# Mutating a minibinder against a 14-3-3 protein

The target is a eukaryotic 14-3-3 domain-containing protein.

Target sequence: MFLKLISSLCLPAESKVFYLKMKGDYHRYLAEFKAGDERKDAAESTLVAYKSAQDIATTELAPTHPIRLGLALNFSVFYYEILNSPDRACTLAKQAFDEAIAELDTLGEESYKDSTLIMQLLRDNLTLWTSDMTDEAGDEIKEASKPEGGAAE

Starting binder sequence: MSKKKKKEKKELKKEIKKIKKEMAEEFEELMEVREKIMELVLKMAESSDPDDIEEAQKEYKKYLKKDDKLARKLYKKEKKLLKVLKKLKQ

Structure prediction before any mutation:
């Protein structure tokens, strides 16, 4: 009995990261519809959850793991859309993308499609975000990449 | 720019908002399931009655299955969300 209890407390890193990422996503979605102090509170909850997930993911998951990549994608969107920190958003997204490219041989056969889809999204965001910082064109693309499902909706 | 393209993008944004709302509701349910799991763990640790412990163990296993089912459902919804997001950017 005691050993079974200890076993249940030793969750796999994937499960821990996924739960903490979903917790951050939950609060980030709340922040999208809030203003003032409520938005600030939701943003803080998002940041705490994502940082906790990131600490585990960078230690325990391969850079190509779809949960680690998905966390990086959503965390970078949080910096860009909620915290209005485009430099941090681009740095995080670029680092996640470059680390995954450097270790492409760690792609799992069962998760290959998921991982490459998320990497494509990271690159799409980087392209849009760096274009927005250096020029004013692409309002339609900018609107799509700043997900209306992000802050505006 | 075409009227058809603008309508398609509007429908995709509407779907994204719907998926996000559903995921938020399902995550609230997952949080409740995890609170119940913790309650049952404490009950098993604190009780000295074998019948109460056995009952709590049965409920604990039931809620572990519910946790797994909700987590899998959320994962599938996220994959759907990512595909819709990619389509929106095309």
């Amino acid at each position: 009995m005691f050993l079974k209890l200890i076993s249940s407390l030793c969750l796999p890193a994937e499960s821990k990261v996924f739960y903490l990422k979903m917790k951050g996503d939950y609060h980030r979605y709340l922040a999208e519809f809030k203003a003032g102090d409520e938005r600030k509170d939701a943003a803080e909850s998002t940041l705490v959850a994502y940082k906790s997930a990131q600490d585990i993911a960078t230690t325990e998951l391969a850079p190509t793991h779809p949960i680690r990549l998905g966390l990086a994608l959503n965390f970078s969107v949080f910096y860009y859309e909620i915290l209005n920190s485009p430099d941090r958003a681009c740095t995080l997204a670029k680092q996640a993308f470059d680390e995954a490219i450097a270790e492409l041989d760690t792609l799992g056969e069962e998760s290959y499609k998921d991982s490459t889809l998320i990497m494509q999204l990271l690159r799409d965001n980087l392209t849009l975000w760096t274009s927005d910082m250096t020029d004013e064109a692409g309002d339609e693309i900018k609107e799509a990449s700043k997900p209306e499902g992000g802050a505006a909706e | 720019m075409s009227k058809k393209k603008k309508k398609e993008k509007k429908e995709l944004k509407k779907e994204i908002k719907k998926i996000k709302k559903e995921m938020a509701e399902e995550f609230e349910e997952l949080m409740e399931v995890r609170e119940k799991i913790m309650e049952l763990v404490l009950k098993m640790a604190e009780s000295s009655d074998p019948d109460d412990i056995e009952e709590a163990q049965k409920e604990y296993k039931k809620y572990l299955k519910k946790d797994d089912k909700l987590a899998r459902k959320l994962y599938k919804k996220e994959k759907k969300l990512l595909k819709v997001l990619k389509k929106l950017k095309q």

All the structures and effects described here are predictions from a structural model, plausible but never checked by experiment.

## M1R+Q57E+E78Q+K79Q

What happens when the starting binder takes on M1R+Q57E+E78Q+K79Q? Predicted affinity falls sharply, and the mutant cannot be placed reliably on the target. In the binder's second helix, Glu78 originally forms a salt bridge with target Lys21, and Lys79 with target Asp114. Glutamine can hydrogen-bond but has no charge to sustain either pairing. Binder Met1 and Gln57 make no lasting contact, so the lost bridges are the likelier cause. The starting design remains the running best.

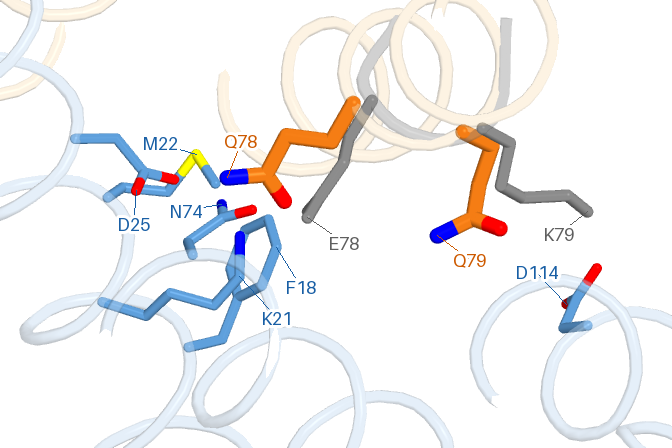
E78Q and K79Q overlaid on the earlier pose near target Lys21, Asp25 and Asp114, with old side chains gray, new ones orange and target residues blue. Each close-up shows one of several predicted models, with close polar atoms joined by dashes; the text goes by what most predictions agree on, which may be fewer bonds.

## E28L+M31L+Y75F+K86H

How does the binder fare with E28L+M31L+Y75F+K86H? The set is predicted to be very harmful and is dropped. Binder Leu28, Phe75 and His86 still touch the target, but give up, respectively, hydrogen bonds to its Tyr26 and Asp114 and a salt bridge to its Asp124. Binder residue 31 switches from target Tyr26 to Tyr19, which binder Leu30 leaves. Packing alone may not compensate for the missing polar links, though no single loss can be blamed.

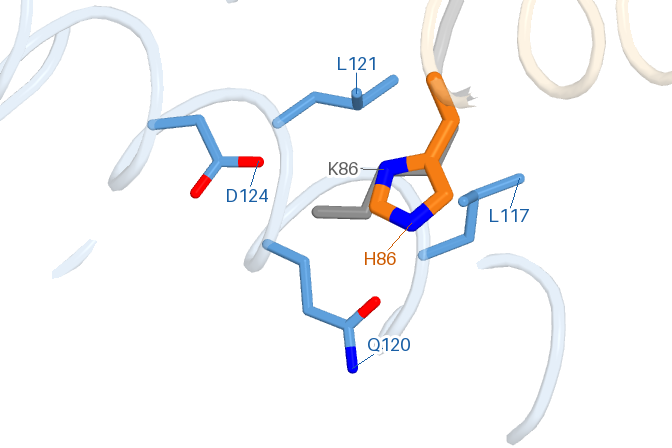
K86H beside target Leu117, Gln120, Leu121 and Asp124.

## K13Y+L81F

What comes of adding aromatic rings through K13Y+L81F? Predicted affinity drops steeply, so the starting design stays. Binder Lys13 lies against target Glu148, whereas Tyr13 finds no stable partner. Binder residue 81 goes from grazing target Tyr29 to resting on Glu153, an acid with little to offer a phenyl ring. Elsewhere, binder Lys17 loses target Phe33 while binder Ala45 gains target Phe2. The rings may be a poor match for the target's acidic tail.

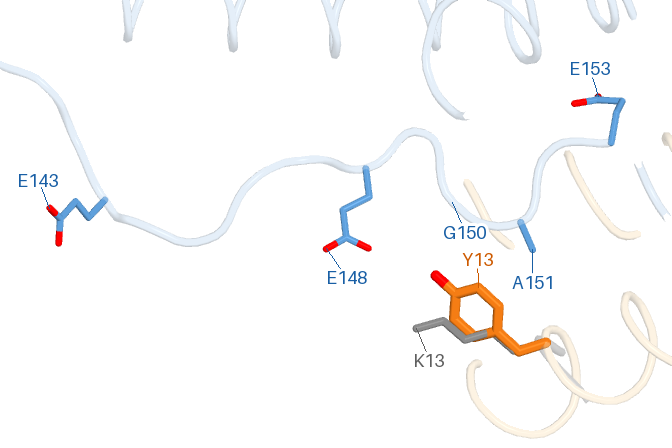
K13Y near target Glu143, Glu148 and Glu153.

## E28G+L74I

Does E28G+L74I help or hurt? It is predicted to do considerable harm and is not kept. Glycine at binder position 28 removes the hydrogen bond to target Tyr26 and nearly all the packing there, and it also tends to destabilize helices. Binder residue 74, now branched close to the backbone, moves from target Phe18 to Met22. The pose shifts, and binder Met23 loses its own contact with that methionine. Either mutation could be responsible.

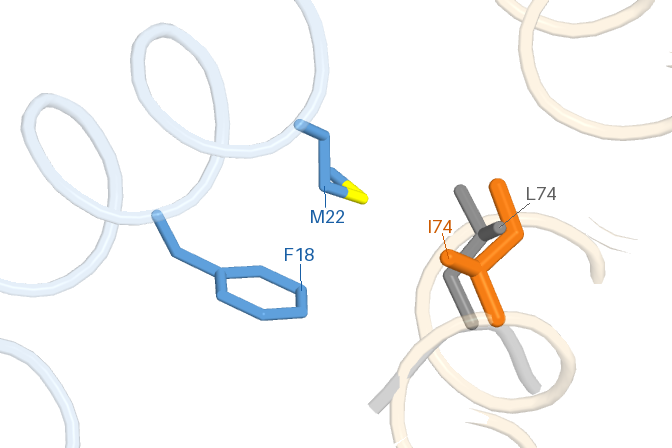
L74I with target Phe18 and Met22.

## M23F+Y75R

Where does M23F+Y75R leave the design? Its predicted affinity falls far below that of the running best, which stands. Binder Met23 originally rests on target Met22, while binder Tyr75 lies against target Phe18 and hydrogen-bonds to Asp114. Arginine might pair with the aspartate, but it sacrifices an aromatic ring beside a hydrophobic residue. The mutant has no trustworthy bound structure, so the contacts cannot show which change matters.

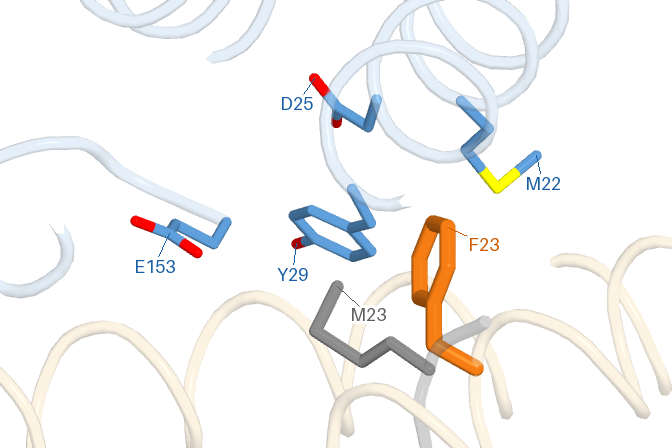
M23F near target Met22, Asp25 and Tyr29.

## M23Y+K61D

What does M23Y+K61D do? Predicted affinity rises, and this mutant becomes the running best. Tyr23, in the binder's first helix, keeps the contact with target Met22 and extends to Asp25 and Tyr29. Binder Leu30 also gains target Met22, and binder Tyr60 reaches target Ser8.

The ring's broader coverage is a plausible reason for the gain. Binder residue 61 has no persistent contact before or after, but reversing its charge could act indirectly, so the credit belongs to the pair.

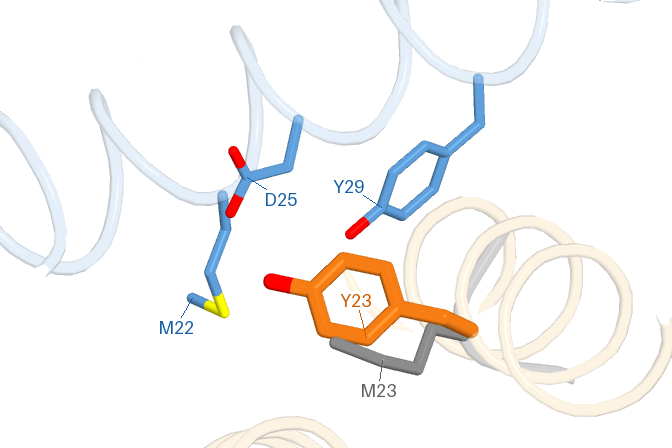
M23Y with target Met22, Asp25 and Tyr29.

## E28M+L85F

How does the new running best respond to E28M+L85F? The pair is predicted to be strongly harmful and is discarded. Methionine cannot reproduce the hydrogen bond from binder Glu28 to target Tyr26. Binder Leu85 sits against Ala151, Ala152 and Glu153 in the target's tail, where a rigid ring might fit badly. Both explanations are tentative because the mutant's placement is uncertain.

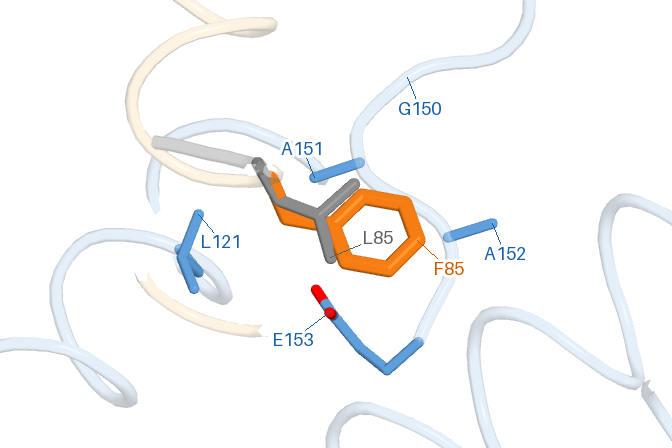
L85F overlaid on the earlier pose, near target Leu121, Ala151, Ala152 and Glu153.

## A71T+L82N+L85Q+K89N

What is the effect of putting neutral polar side chains along the second helix with A71T+L82N+L85Q+K89N? The combination is predicted to be helpful, and all of it joins the running best. Binder Thr71 settles against target Phe18, which alanine only brushes. Binder Asn82 keeps target Leu121 but releases Ile118 and Glu153, and binder Gln85 meets target Leu121 and Ala151. Binder Asn89 hydrogen-bonds to target Asp124, replacing the lysine's bond to Asn125.

Farther away, binder Lys21 and Met38 gain target Phe33 and Leu9, respectively, while binder Tyr60 leaves target Ser8 and binder Lys79 keeps only its salt bridge. Polar side chains may suit this mixed hydrophobic and acidic surface, but no mutation is tested alone.

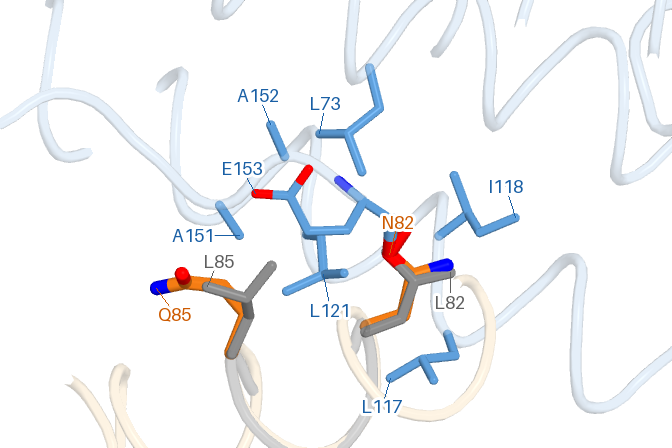
L82N and L85Q among target Ile118, Leu121, Ala151 and Glu153.

## E28I+K86R

Which way does E28I+K86R move predicted affinity? It falls, and neither mutation is kept. Binder Arg86 preserves the salt bridge to target Asp124 and adds a hydrogen bond to Gln120, but leaves Leu121. Binder Ile28 touches target Tyr26 without hydrogen-bonding to it. Other first-helix contacts rearrange, including the loss of binder Met38 from target Leu9. Every replacement of binder Glu28 so far belongs to a losing mutant, which suggests that its hydrogen bond matters.

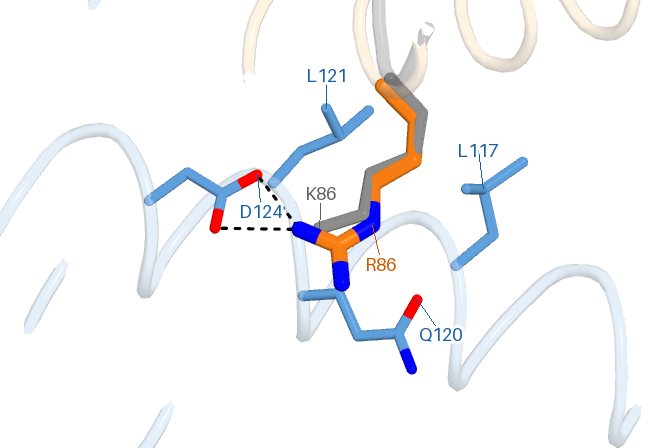
K86R beside target Leu117, Gln120, Leu121 and Asp124.

## K13F+K20Y+F27L+K79W

What follows from K13F+K20Y+F27L+K79W? Predicted affinity plunges, no dependable complex emerges, and the running best holds. Binder Lys13 hardly reaches the target, but binder Lys20 forms salt bridges with target Glu32 and Glu153, as binder Lys79 does with target Asp114. Aromatic rings cannot replace those charges. Binder Phe27 nestles among target Tyr19, Met22, Lys23 and Tyr26, a space that leucine probably fills less well.

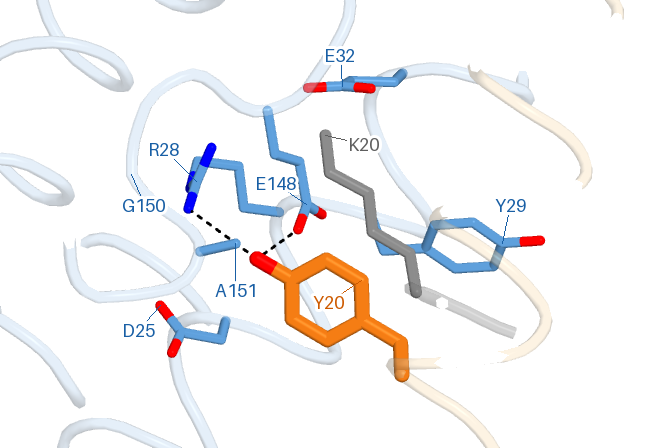
K20Y near target Arg28, Tyr29 and Glu32.

## K20I+Y23F+Y75H+K83G

How does K20I+Y23F+Y75H+K83G compare with the running best? It is predicted to be very harmful and is set aside. With no reliable pose, only the old contacts offer clues. Binder Ile20 lacks the charge that pairs with target Glu32 and Glu153, and binder His75 offers target Phe18 a smaller, more polar ring. Gly83 may loosen the binder's second helix near target Leu117, while binder Phe23 merely loses a hydroxyl.

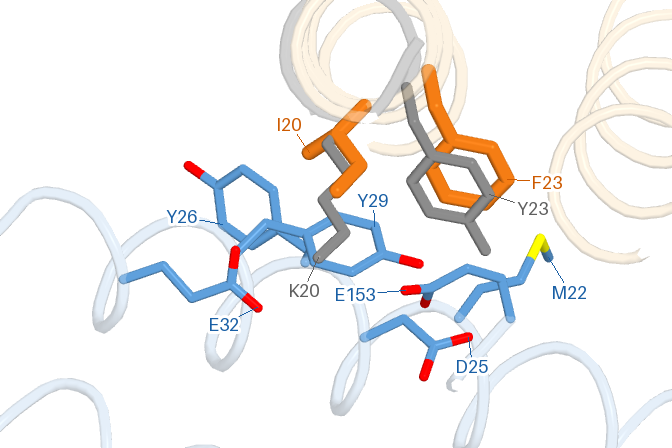
K20I and Y23F overlaid on the earlier pose, with target Met22, Tyr29, Glu32 and Glu153.

## Y23F+L81M+N82Q+K86F

And what of Y23F+L81M+N82Q+K86F? These mutations are predicted to be harmless but bring no gain, so the running best stays. Binder Phe23 covers the same target residues as tyrosine, suggesting that the ring matters more than the hydroxyl. Binder Met81 keeps target Glu153, and the longer binder Gln82 adds target Ile118 and Ala152. That extra packing may offset losses that include the salt bridge from binder position 86 to target Asp124 and the hydrogen bond from binder Tyr75 to target Asp114.

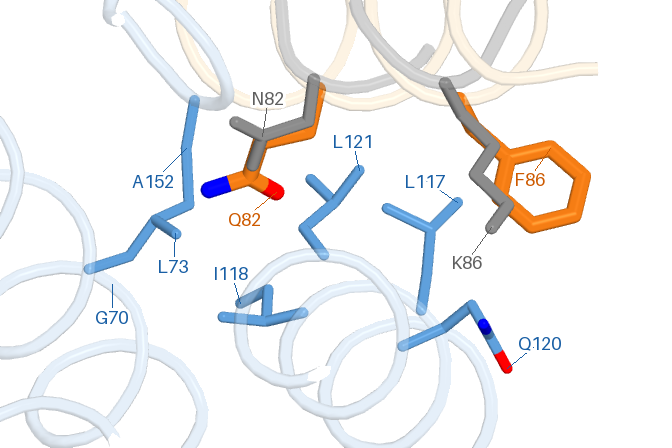
N82Q and K86F among target Leu117, Ile118, Gln120, Leu121 and Ala152.

## K21R+F27R+E78M+N82R

What does the model make of K21R+F27R+E78M+N82R? Predicted affinity falls a long way, and the mutant is rejected. The binder adopts a different pose, in which its Arg27 only skims target Tyr29 instead of filling the phenylalanine's site. Binder residues 21 and 78 lose their respective target partners, Phe33 and Lys21, and binder Arg82 scarcely reaches target Gly150. A charge in the largely aromatic site of binder Phe27 is a likely disruption, though it is not isolated here.

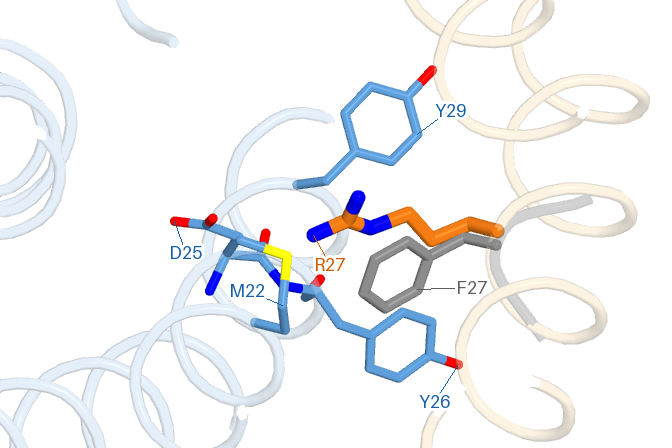
F27R with the old binder overlaid on the new pose, near target Met22, Asp25, Tyr26 and Tyr29.

## I19L+Y23F+N82Q+K87L

How does I19L+Y23F+N82Q+K87L turn out? Predicted affinity is essentially unchanged, and the running best is retained. Binder positions 19 and 87 stay out of steady contact. Binder Phe23 keeps the tyrosine's partners and adds target Tyr26, while binder Gln82 adds target Ile118. The hydrogen bond from binder Tyr75 to target Asp114 again disappears at no net cost, so it may be dispensable. The earlier losses involving binder Phe23 probably owe more to the accompanying mutations.

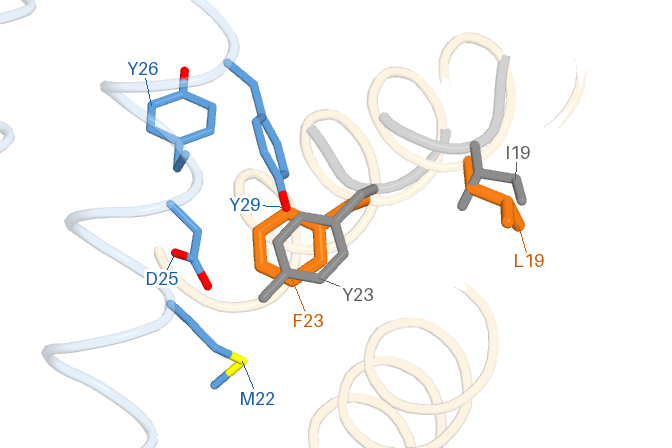
Y23F and I19L with target Met22, Asp25, Tyr26 and Tyr29.

## L42D+K79R

What changes with L42D+K79R? The pair is predicted to be harmless, without displacing the running best. Binder Arg79 maintains the salt bridge to target Asp114 and lies more closely against it, consistent with either positive side chain serving here. Binder position 42 has no regular partner as leucine or aspartate. The pose shifts and binder Met38 leaves target Leu9, with little apparent consequence.

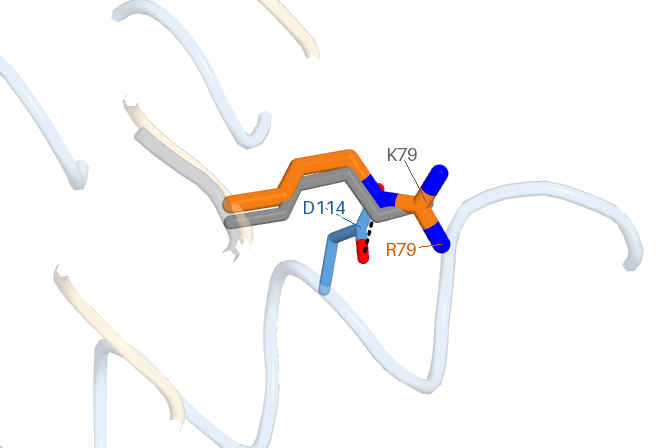
K79R beside target Asp114.

## A24K+M38I+K79R+N82M

Is A24K+M38I+K79R+N82M helpful, harmless or harmful? It is predicted to be harmful and is not carried forward. Binder Lys24 adds target Leu30, binder Met82 adds target Ile118, and binder Arg79 holds its salt bridge. Against that, binder Ile38 misses target Leu9, and binder Lys21 loses target Phe33. The Leu9 contact also vanishes in harmless mutants, so the contacts do not clearly explain this decline.

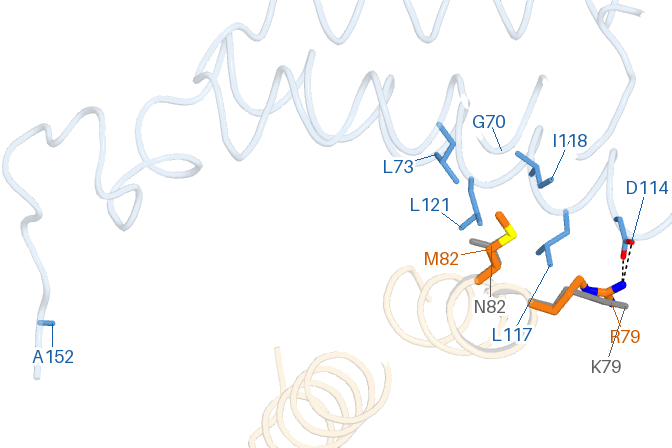
N82M and K79R near target Asp114, Ile118 and Leu121.

## K21L+A24I+A45L+L81K

What results from K21L+A24I+A45L+L81K? Predicted affinity stays about level, leaving the running best in place. Binder Ile24 extends beyond target Tyr26 to Tyr29, Leu30 and Phe33, a chemically suitable hydrophobic patch. Binder Leu21 keeps target Phe33, binder Leu45 finds target Phe2, and binder residue 81 trades target Glu153 for Tyr29. Why the added packing brings no advantage is unclear. A broader interface does not guarantee tighter predicted binding.

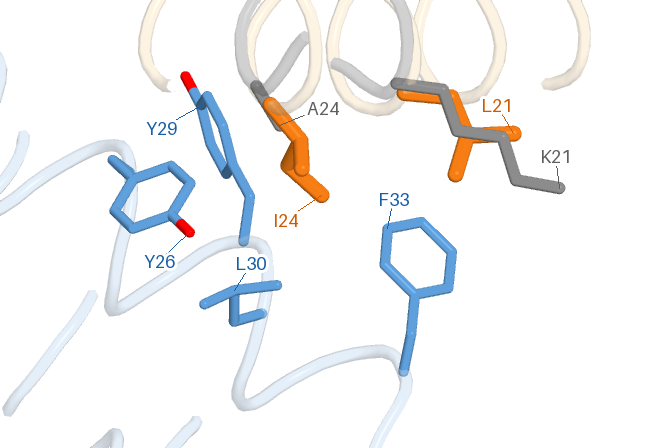
A24I and K21L with target Tyr26, Tyr29, Leu30 and Phe33.

## M31N+A45E+E78Y+N89A

How does the binder take to M31N+A45E+E78Y+N89A? Predicted affinity falls heavily, and the mutant is dropped. Binder Tyr78 touches target Phe18, Lys21 and Gly70 and hydrogen-bonds to the backbone of Pro66, but forfeits the salt bridge to that lysine. Binder Asn31 exchanges packing against target Tyr26 for a hydrogen bond to Tyr19. Binder Ala89 cannot hydrogen-bond to target Asp124, and binder Glu45 finds no partner. The new contacts seem not to repay those surrendered.

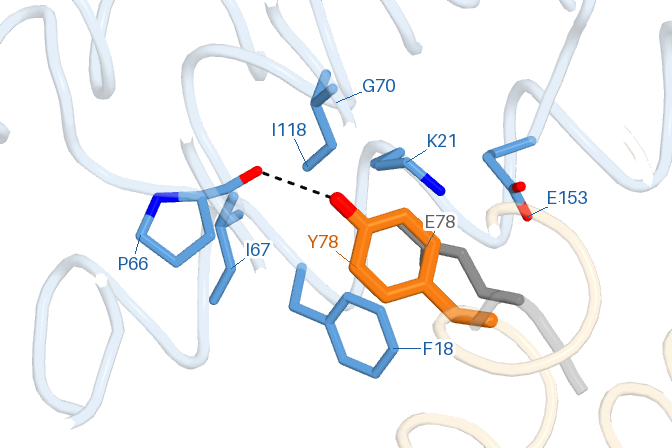
E78Y among target Phe18, Lys21, Pro66 and Gly70.

## M23Y+K61D+A71T+L82N+L85Q+K89N

The best design overall carries M23Y+K61D+A71T+L82N+L85Q+K89N. Its predicted affinity is higher than that of the starting binder, and its interface is modelled with confidence.

Final sequence: MSKKKKKEKKELKKEIKKIKKEYAEEFEELMEVREKIMELVLKMAESSDPDDIEEAQKEYDKYLKKDDKLTRKLYKKEKKLNKVQKKLNQ

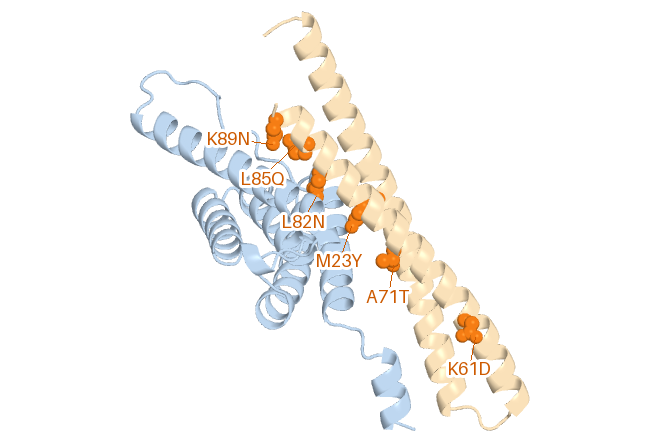
The whole final complex, with the target pale blue, the binder pale orange and the side chains that differ from the start as orange spheres.

## What this target wants from a binder

Since the mutations always come in groups, preferences at single positions are inferences. On the binder's first helix, the predictions favor aromatic rings against the target's Tyr19, Met22, Tyr26 and Tyr29: phenylalanine at binder position 27, and tyrosine or phenylalanine at 23. Around them, they favor binder Glu28 and Met31 against target Tyr26, and binder Lys20 pairing with target Glu32 and Glu153.

On the second helix, the predictions favor binder Tyr75 against target Phe18, glutamate at 78 facing target Lys21, and lysine or arginine at 79 facing target Asp114. Binder Thr71, Asn82, Gln85 and Asn89 are favored as a group, with glutamine also tolerated at 82. Binder Lys86 pairs with target Asp124, although one mutant loses that bridge without a net penalty.

The predictions argue against removing the charges at binder positions 20, 28, 78 and 79, or replacing binder Phe27 or Tyr75. They leave more freedom at positions off the interface, such as 19, 42 and 87, and give little reason to add hydrophobic bulk simply to touch more of the target.